Student: The target is UPF0235 protein FIV46_04885 from Alphaproteobacteria: MTVLIRKTKSSVLLPVRLTPNASKNELGDVERDAAGQQVLKARVTVVPEKGKANKALVKLLSKELGIPASQISVASGATNRNKQIEISGDPDDLFTQITDWMKGRST

The starting antibody Fv is: VH: QVQLVQSGAEVKKPGASVKVSCKASGYTFTSYFLNWVRQAPGQGLEWMGEIIPAVGKTYYDEKFQGRVTMTRDTSISTAYMELSRLRSDDTAVYYCARVGGPFASNFKYWGQGTTVTVSS VL: DIQMTQSPSFLSASVGDRVTITCRASQSIINFLAWYQQKPEKAPKRLIYKASTLSSGVPSRFSGSGSGTEFTLTISSLQPEDFATYYCQQYYEKPLTFGQGTKLEIK

This is the structural model for those sequences.
Amino acid sequence: MTVLIRKTKSSVLLPVRLTPNASKNELGDVERDAAGQQVLKARVTVVPEKGKANKALVKLLSKELGIPASQISVASGATNRNKQIEISGDPDDLFTQITDWMKGRST
Amino acid sequence: QVQLVQSGAEVKKPGASVKVSCKASGYTFTSYFLNWVRQAPGQGLEWMGEIIPAVGKTYYDEKFQGRVTMTRDTSISTAYMELSRLRSDDTAVYYCARVGGPFASNFKYWGQGTTVTVSS
Amino acid sequence: DIQMTQSPSFLSASVGDRVTITCRASQSIINFLAWYQQKPEKAPKRLIYKASTLSSGVPSRFSGSGSGTEFTLTISSLQPEDFATYYCQQYYEKPLTFGQGTKLEIK
């Protein structure tokens, strides 16, 4: 179990560091930030204007996690590269699904 | 084993309000989103909104914003949909529906429907 | 809002026929599409979710395919109990939206 994902009563929170204006849309590895906190890296091709980068990030997460965009929102850091992403749903099931997804990527 | 049982048919006049209940059983009520969908006679399905029972958070289709209120009482595993300022074109069968999984907004379980008739 | 357009609106077929119903989304919904069957005076029944995953208890003659904006529901050998109205539904973004329906009738 990683410290990356945190549960709430109705969601999980996923810290993401977003690089906009990149060469491709992709989710990277889990890395440590300057404070030593784990963060999921993400890259999107769109420019960081009027929430376009946030919308592209939500679409990328939706596609990669298999979770509809209707359940994914930017909970904090809307204008910041370091974001907390909220994924709505049963916290235990979401935690398991996202943890399994991360394990499948590293093999 | 999952069941959603709705309140009975209602006949209302234009301008009135209606409150439909949906009692859930066979699962942990707070673990799954509930949605309300309606169907006018001879017409298709129309999504009205959702409620997250664990926290009471709602999202409504803009068409119903200001007229619809979705609530729940977790102590009796029951959700409610209230529609105000009724018009004749609100005549429909109203369904509550539960999502098929904890993070999907497609509907595996449906209530039996509540017919609401609005006539002058 | 994402509009869902089904075709055909009406379909007349015989027992044993192979039938195909299509659903087009006004923008990409990835694979967040469900199919429902509804008989008169009854609540809808979910047949398919995630475009191609069969709901438990649904006969294998039902199948779904597609991604992005174009989706199909196929019934490989039509049975008497399959005469009903069929709806697609996107659940990628709110508001959640349904196709207008396809009524499948006995020829």

All structures here are modeled, so every effect on binding is a prediction, not a measurement.

Numbering each chain sequentially, what does I to V at VL position 30 do?

Tutor: It ranks far lower. VL I30 rests against target K63, and with valine no reliable complex emerges. That contact alone doesn't explain so large an effect.

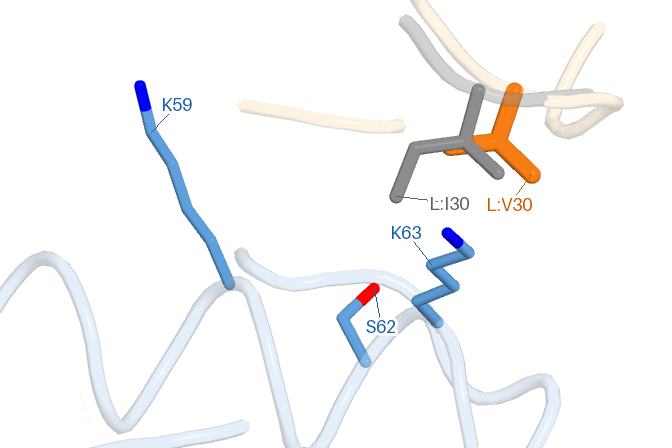
I to V at VL position 30, with the old side chain gray, the new orange, and target K59, S62 and K63 blue. These views use one predicted model apiece and draw its polar contacts as dashes; the description keeps to bonds found in a majority of the models.

Student: What about A to E at VH position 54 with F to Y at VL position 32?

Tutor: Predicted binding is much weaker. VH A54 grazes target K9 and S10, while VL F32 covers target G66, I67 and P68. The mutant's placement is uncertain, and either the added charge or the hydroxyl could be responsible.

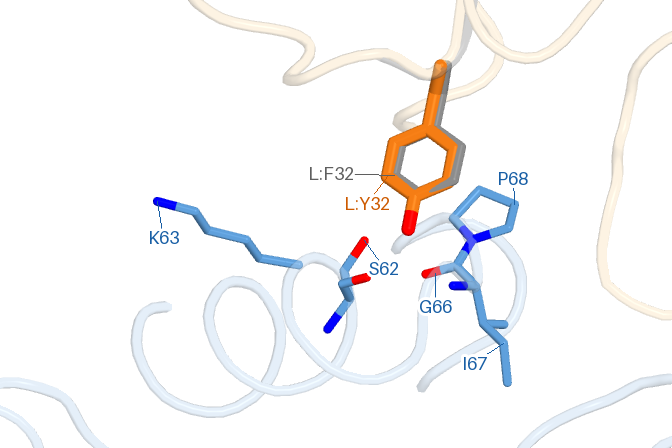
F to Y at VL position 32, overlaid on the baseline pose near target G66, I67 and P68.

Student: And F to S at VH position 33 with K to Q at VL position 94?

Tutor: This mutant underperforms badly in silico. VH F33 lies against target S88 and G89, and VL K94 against target S70. With both replaced, there is no dependable pose to interpret.

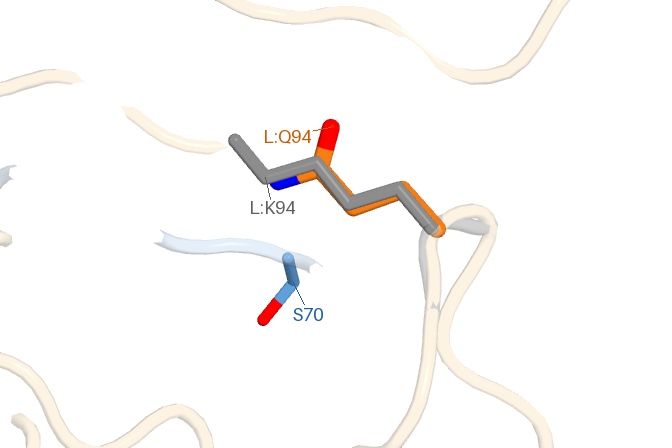
K to Q at VL position 94, overlaid on the baseline pose near target S70.

Student: F to R at VH position 33, plus F to N at VL position 32?

Tutor: It is predicted to bind far worse and has no convincing pose. Polar groups replace the rings lying over target G89 and G66. Glycine leaves backbone exposed for flat rings to cover, so losing either ring might matter.

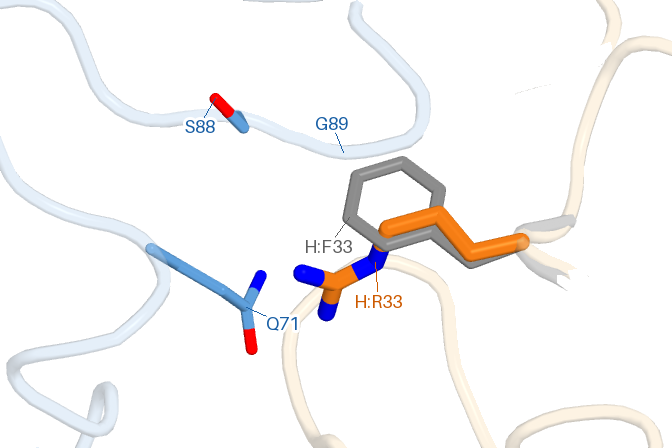
F to R at VH position 33, overlaid on the baseline pose near target S88 and G89.

Student: How does S to R at VH position 31 fare with Y to W at VL position 92?

Tutor: It ranks lower. VH S31 only brushes target D90, whereas arginine forms salt bridges with D90 and D93. VL W92 keeps the backbone hydrogen bonds to target A69 and S70 and adds packing against K59 and S62. These gains leave the decline unexplained.

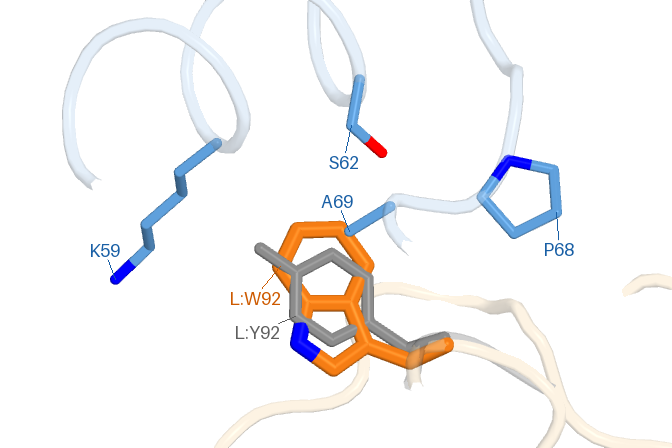
Y to W at VL position 92, beside target K59, S62 and A69.

Student: What of S to T at VH position 105?

Tutor: It ranks about the same, so the baseline stays. Serine hardly reaches target S70 and Q71. Threonine hydrogen-bonds to the first and leans on the second, without evident benefit.

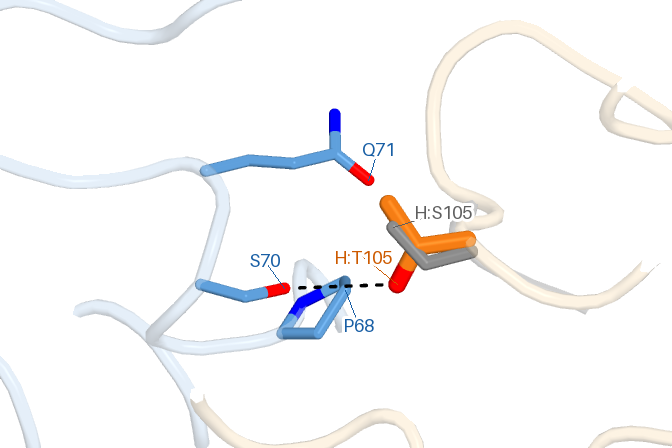
S to T at VH position 105, beside target S70 and Q71.

Student: And in VH, F to N at position 103 with S to P at position 105?

Tutor: This pair outperforms the start in silico and becomes the baseline. VH F103 contacts target I67, L94 and Q97, while asparagine sits against G89 instead. Proline meets target Q71 more fully than serine does. VH P102 loses its packing on target D93, and VH A104 its backbone hydrogen bond to target Q71. Proline may steady this loop, CDR-H3, but neither mutation is isolated.

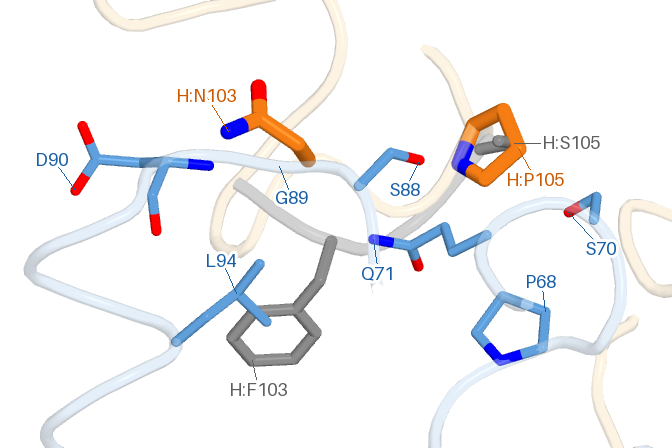
F to N at VH position 103 and S to P at VH position 105, with target Q71, G89 and L94.

Student: P to Y at VH position 105, with F to R at VL position 32?

Tutor: Predicted binding is far weaker. VH P105 against target Q71 and VL F32 against target G66 to P68 are both replaced, and the mutant cannot be placed reliably. Altered loop shape or charge on a nonpolar patch could each contribute.

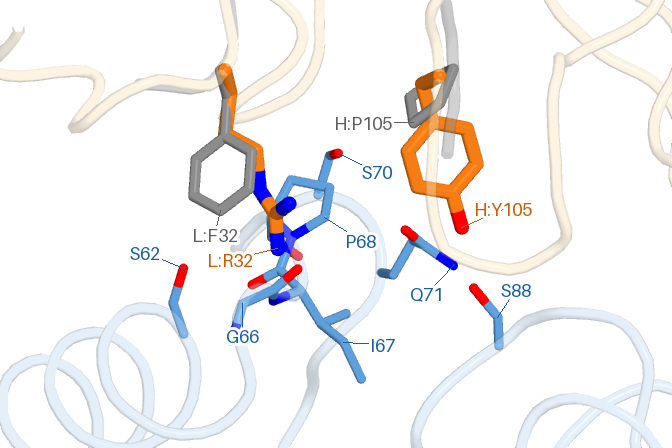
F to R at VL position 32 and P to Y at VH position 105, overlaid on the baseline pose near target G66, P68 and Q71.

Student: What about S to H at VH position 31 and Y to I at VL position 92?

Tutor: The mutant ranks much lower. Histidine, like serine, just skims target D90. VL I92 retains the backbone bonds to target A69 and S70 but loses tyrosine's packing on A69, which may account for part of the drop.

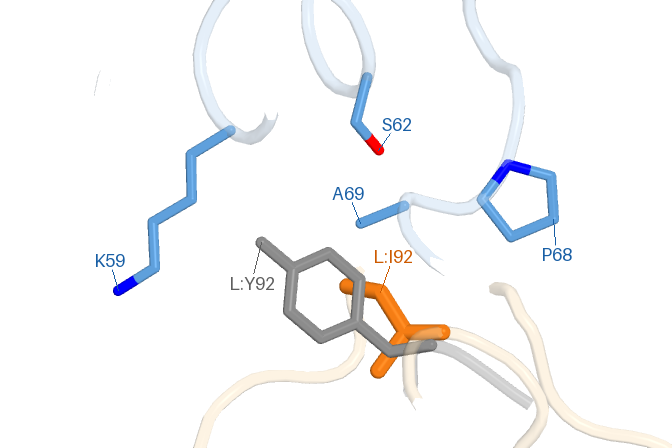
Y to I at VL position 92, beside target P68 and A69.

Student: And V to L at VH position 55?

Tutor: It is predicted to bind more weakly. Valine nestles against target K9 and S10, while leucine, though larger, scarcely meets them. Valine's shape may fit this loop better.

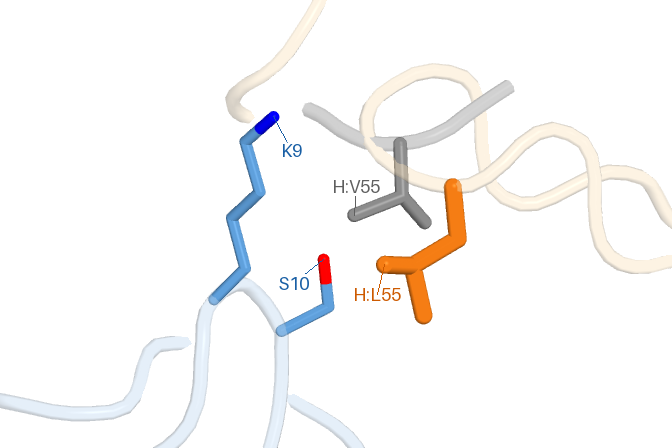
V to L at VH position 55, beside target K9 and S10.

Student: What does F to T at VH position 33 do?

Tutor: Predicted binding is essentially unchanged, and the baseline keeps phenylalanine. Threonine gives up the contacts with target S88 and G89. Meanwhile VH N103 leaves target G89 to contact L94 and hydrogen-bond to the D90 backbone, perhaps compensating.

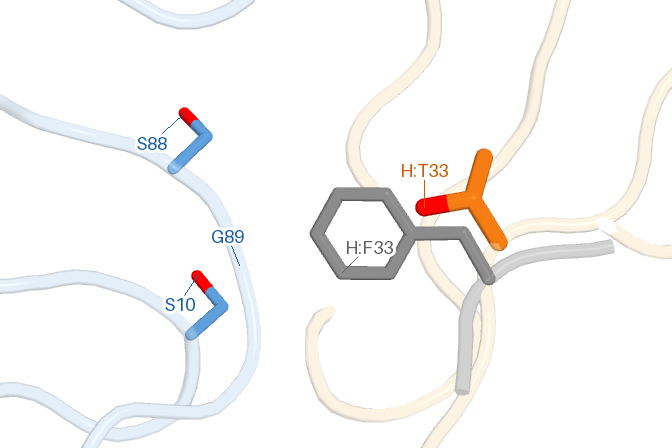
F to T at VH position 33, beside target S88 and G89.

Student: A to I at VH position 54, with F to E at VL position 32?

Tutor: It underperforms severely in silico, with no trustworthy pose. VH A54 only grazes target K9, whereas VL F32 covers target G66 to P68. Burying a carboxylate there would probably be costly, though isoleucine may also contribute.

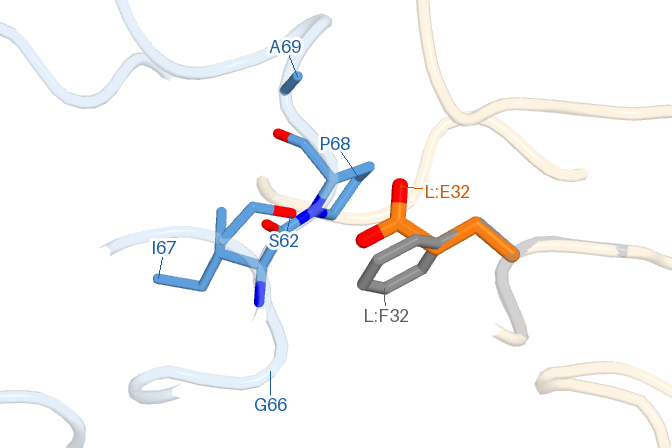
F to E at VL position 32, overlaid on the baseline pose near target G66, I67 and P68.

Student: How about P to N at VH position 102 with I to N at VL position 30?

Tutor: This mutant is predicted to bind better, and both mutations carry forward. VH N102 keeps the backbone hydrogen bond that proline makes to target Q71 in the baseline. VL N30 trades packing on target K63 for a light touch on S62, so that packing appears dispensable here. Elsewhere, VH K57 gains a salt bridge with target E86, which may help, though neither mutation can be credited alone.

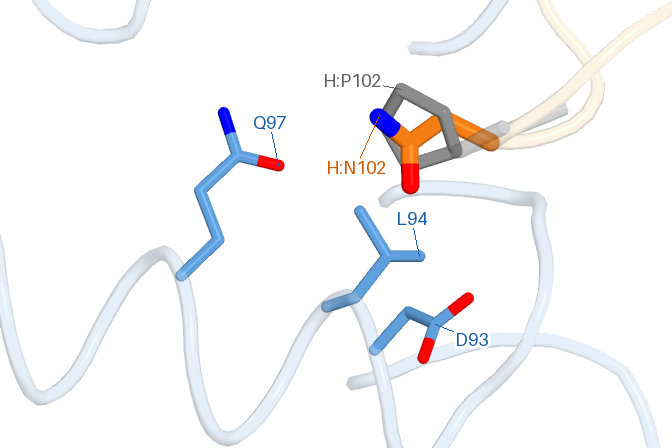
P to N at VH position 102, near target D93, L94 and Q97.

Student: In VH, A to N at position 54 with N to P at position 102?

Tutor: That ranks lower. VH N54 turns a faint contact with target K9 into a hydrogen bond to its backbone, and VH P102 retains the bond to target Q71. The contacts offer no clear cause.

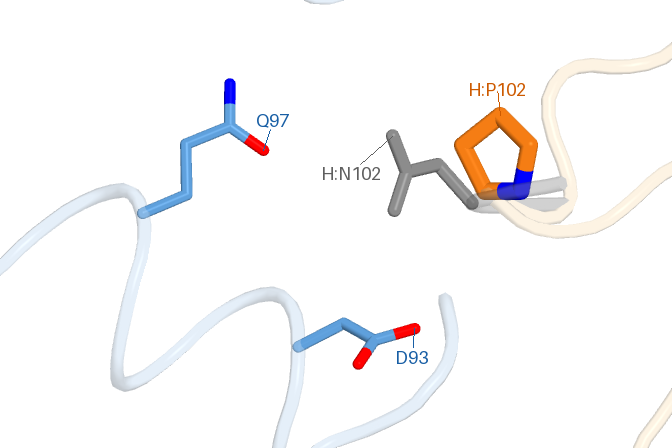
N to P at VH position 102, near target D93 and Q97.

Student: And A to Y at VH position 54 with N to Y at VH position 102?

Tutor: Predicted binding is much weaker. VH Y54 presses on target K9, which alanine hardly reaches, and VH Y102 adds contact with target D93 while keeping the Q71 bond. The bulk may be awkward beside these charged residues, but the contacts don't show why.

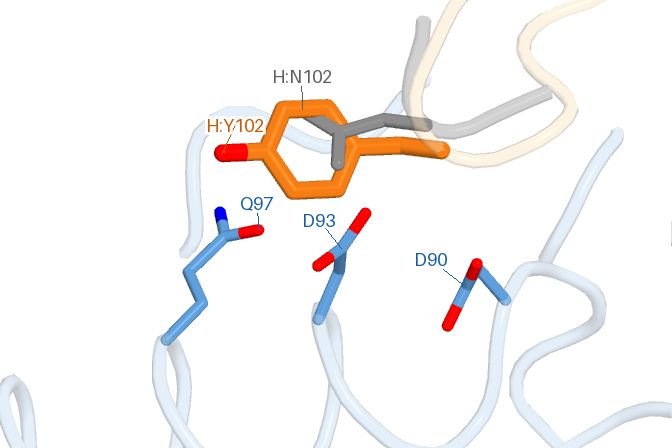
N to Y at VH position 102, near target D90, D93 and Q97.

Student: What about A to F at VH position 104?

Tutor: It is predicted to bind more tightly and becomes the baseline. Alanine merely brushes target P68 and Q71, whereas phenylalanine packs against both, plus I67 and L94. The ring plausibly helps by covering this largely hydrophobic patch. The backbone bond to target Q71 passes from VH N102 to VH N103, and VH N102 now pairs backbone to backbone with target D90.

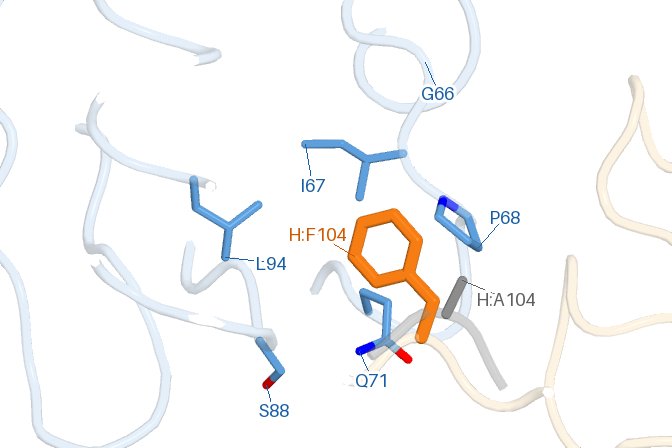
A to F at VH position 104, beside target I67, P68, Q71 and L94.

Student: And in VH, N to Y at position 103 with K to A at position 108?

Tutor: The pair underperforms in silico. VH Y103 lies against target G89 and D90 but lacks asparagine's backbone bond to Q71. Also lost are the VH N102 bond to target D90, VH F104 packing on target Q71 and VH F33 packing on target S10. Neither residue at VH position 108 steadily touches the target, so tyrosine may be disturbing the loop, though an indirect effect of alanine remains possible.

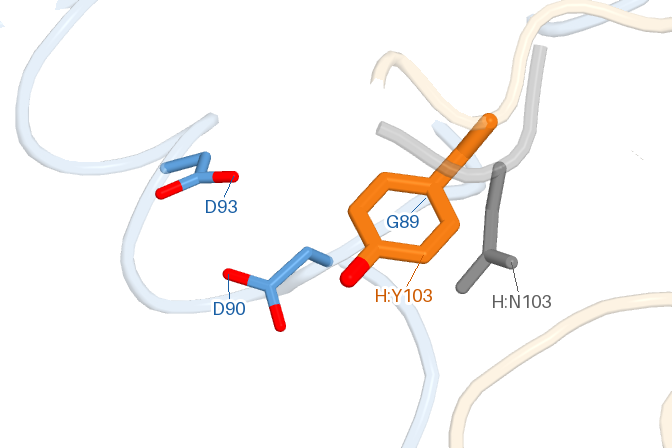
N to Y at VH position 103, beside target G89 and D90.

Student: Which design ranks highest overall?

Tutor: It carries I to N at VL position 30 and, in VH, P to N at position 102, F to N at position 103, A to F at position 104 and S to P at position 105. It ranks far above the start, with a confidently predicted interface: VH: QVQLVQSGAEVKKPGASVKVSCKASGYTFTSYFLNWVRQAPGQGLEWMGEIIPAVGKTYYDEKFQGRVTMTRDTSISTAYMELSRLRSDDTAVYYCARVGGNNFPNFKYWGQGTTVTVSS VL: DIQMTQSPSFLSASVGDRVTITCRASQSINNFLAWYQQKPEKAPKRLIYKASTLSSGVPSRFSGSGSGTEFTLTISSLQPEDFATYYCQQYYEKPLTFGQGTKLEIK

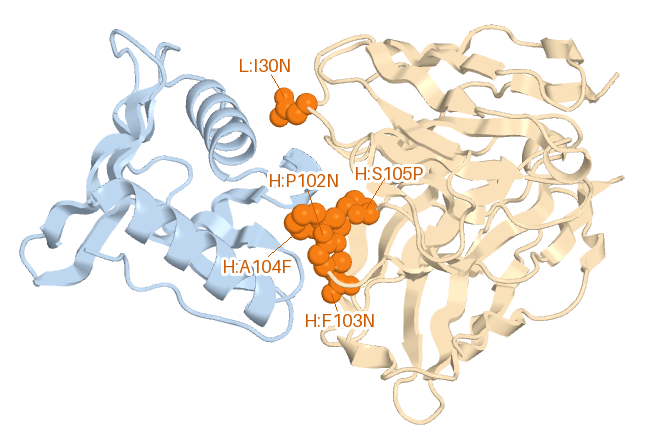
The final complex, with the target pale blue, the binder pale orange and side chains that differ from the start as orange spheres.

Student: What does this target want from a binder?

Tutor: The predictions favor phenylalanine at VH position 104 and VL position 32, covering target G66 to P68 and L94. The first has the clearest support, since the second only changes alongside other mutations. They also favor VH N102, N103 and P105, a loop whose backbone bonds to target D90 and Q71.

Around this core, VL Y91 and Y92 supply aromatic packing and backbone bonds along target P68 to S70, compact VH V55 meets target K9, and positive VH K57 pairs with target E86. VH position 33 tolerates threonine.

The predictions disfavor leucine at VH position 55 and valine at VL position 30. Paired mutations also argue against replacing VL F32 or Y92, enlarging VH A54, or putting tyrosine at VH position 102 or 103. Extra contacts alone do not ensure stronger predicted binding.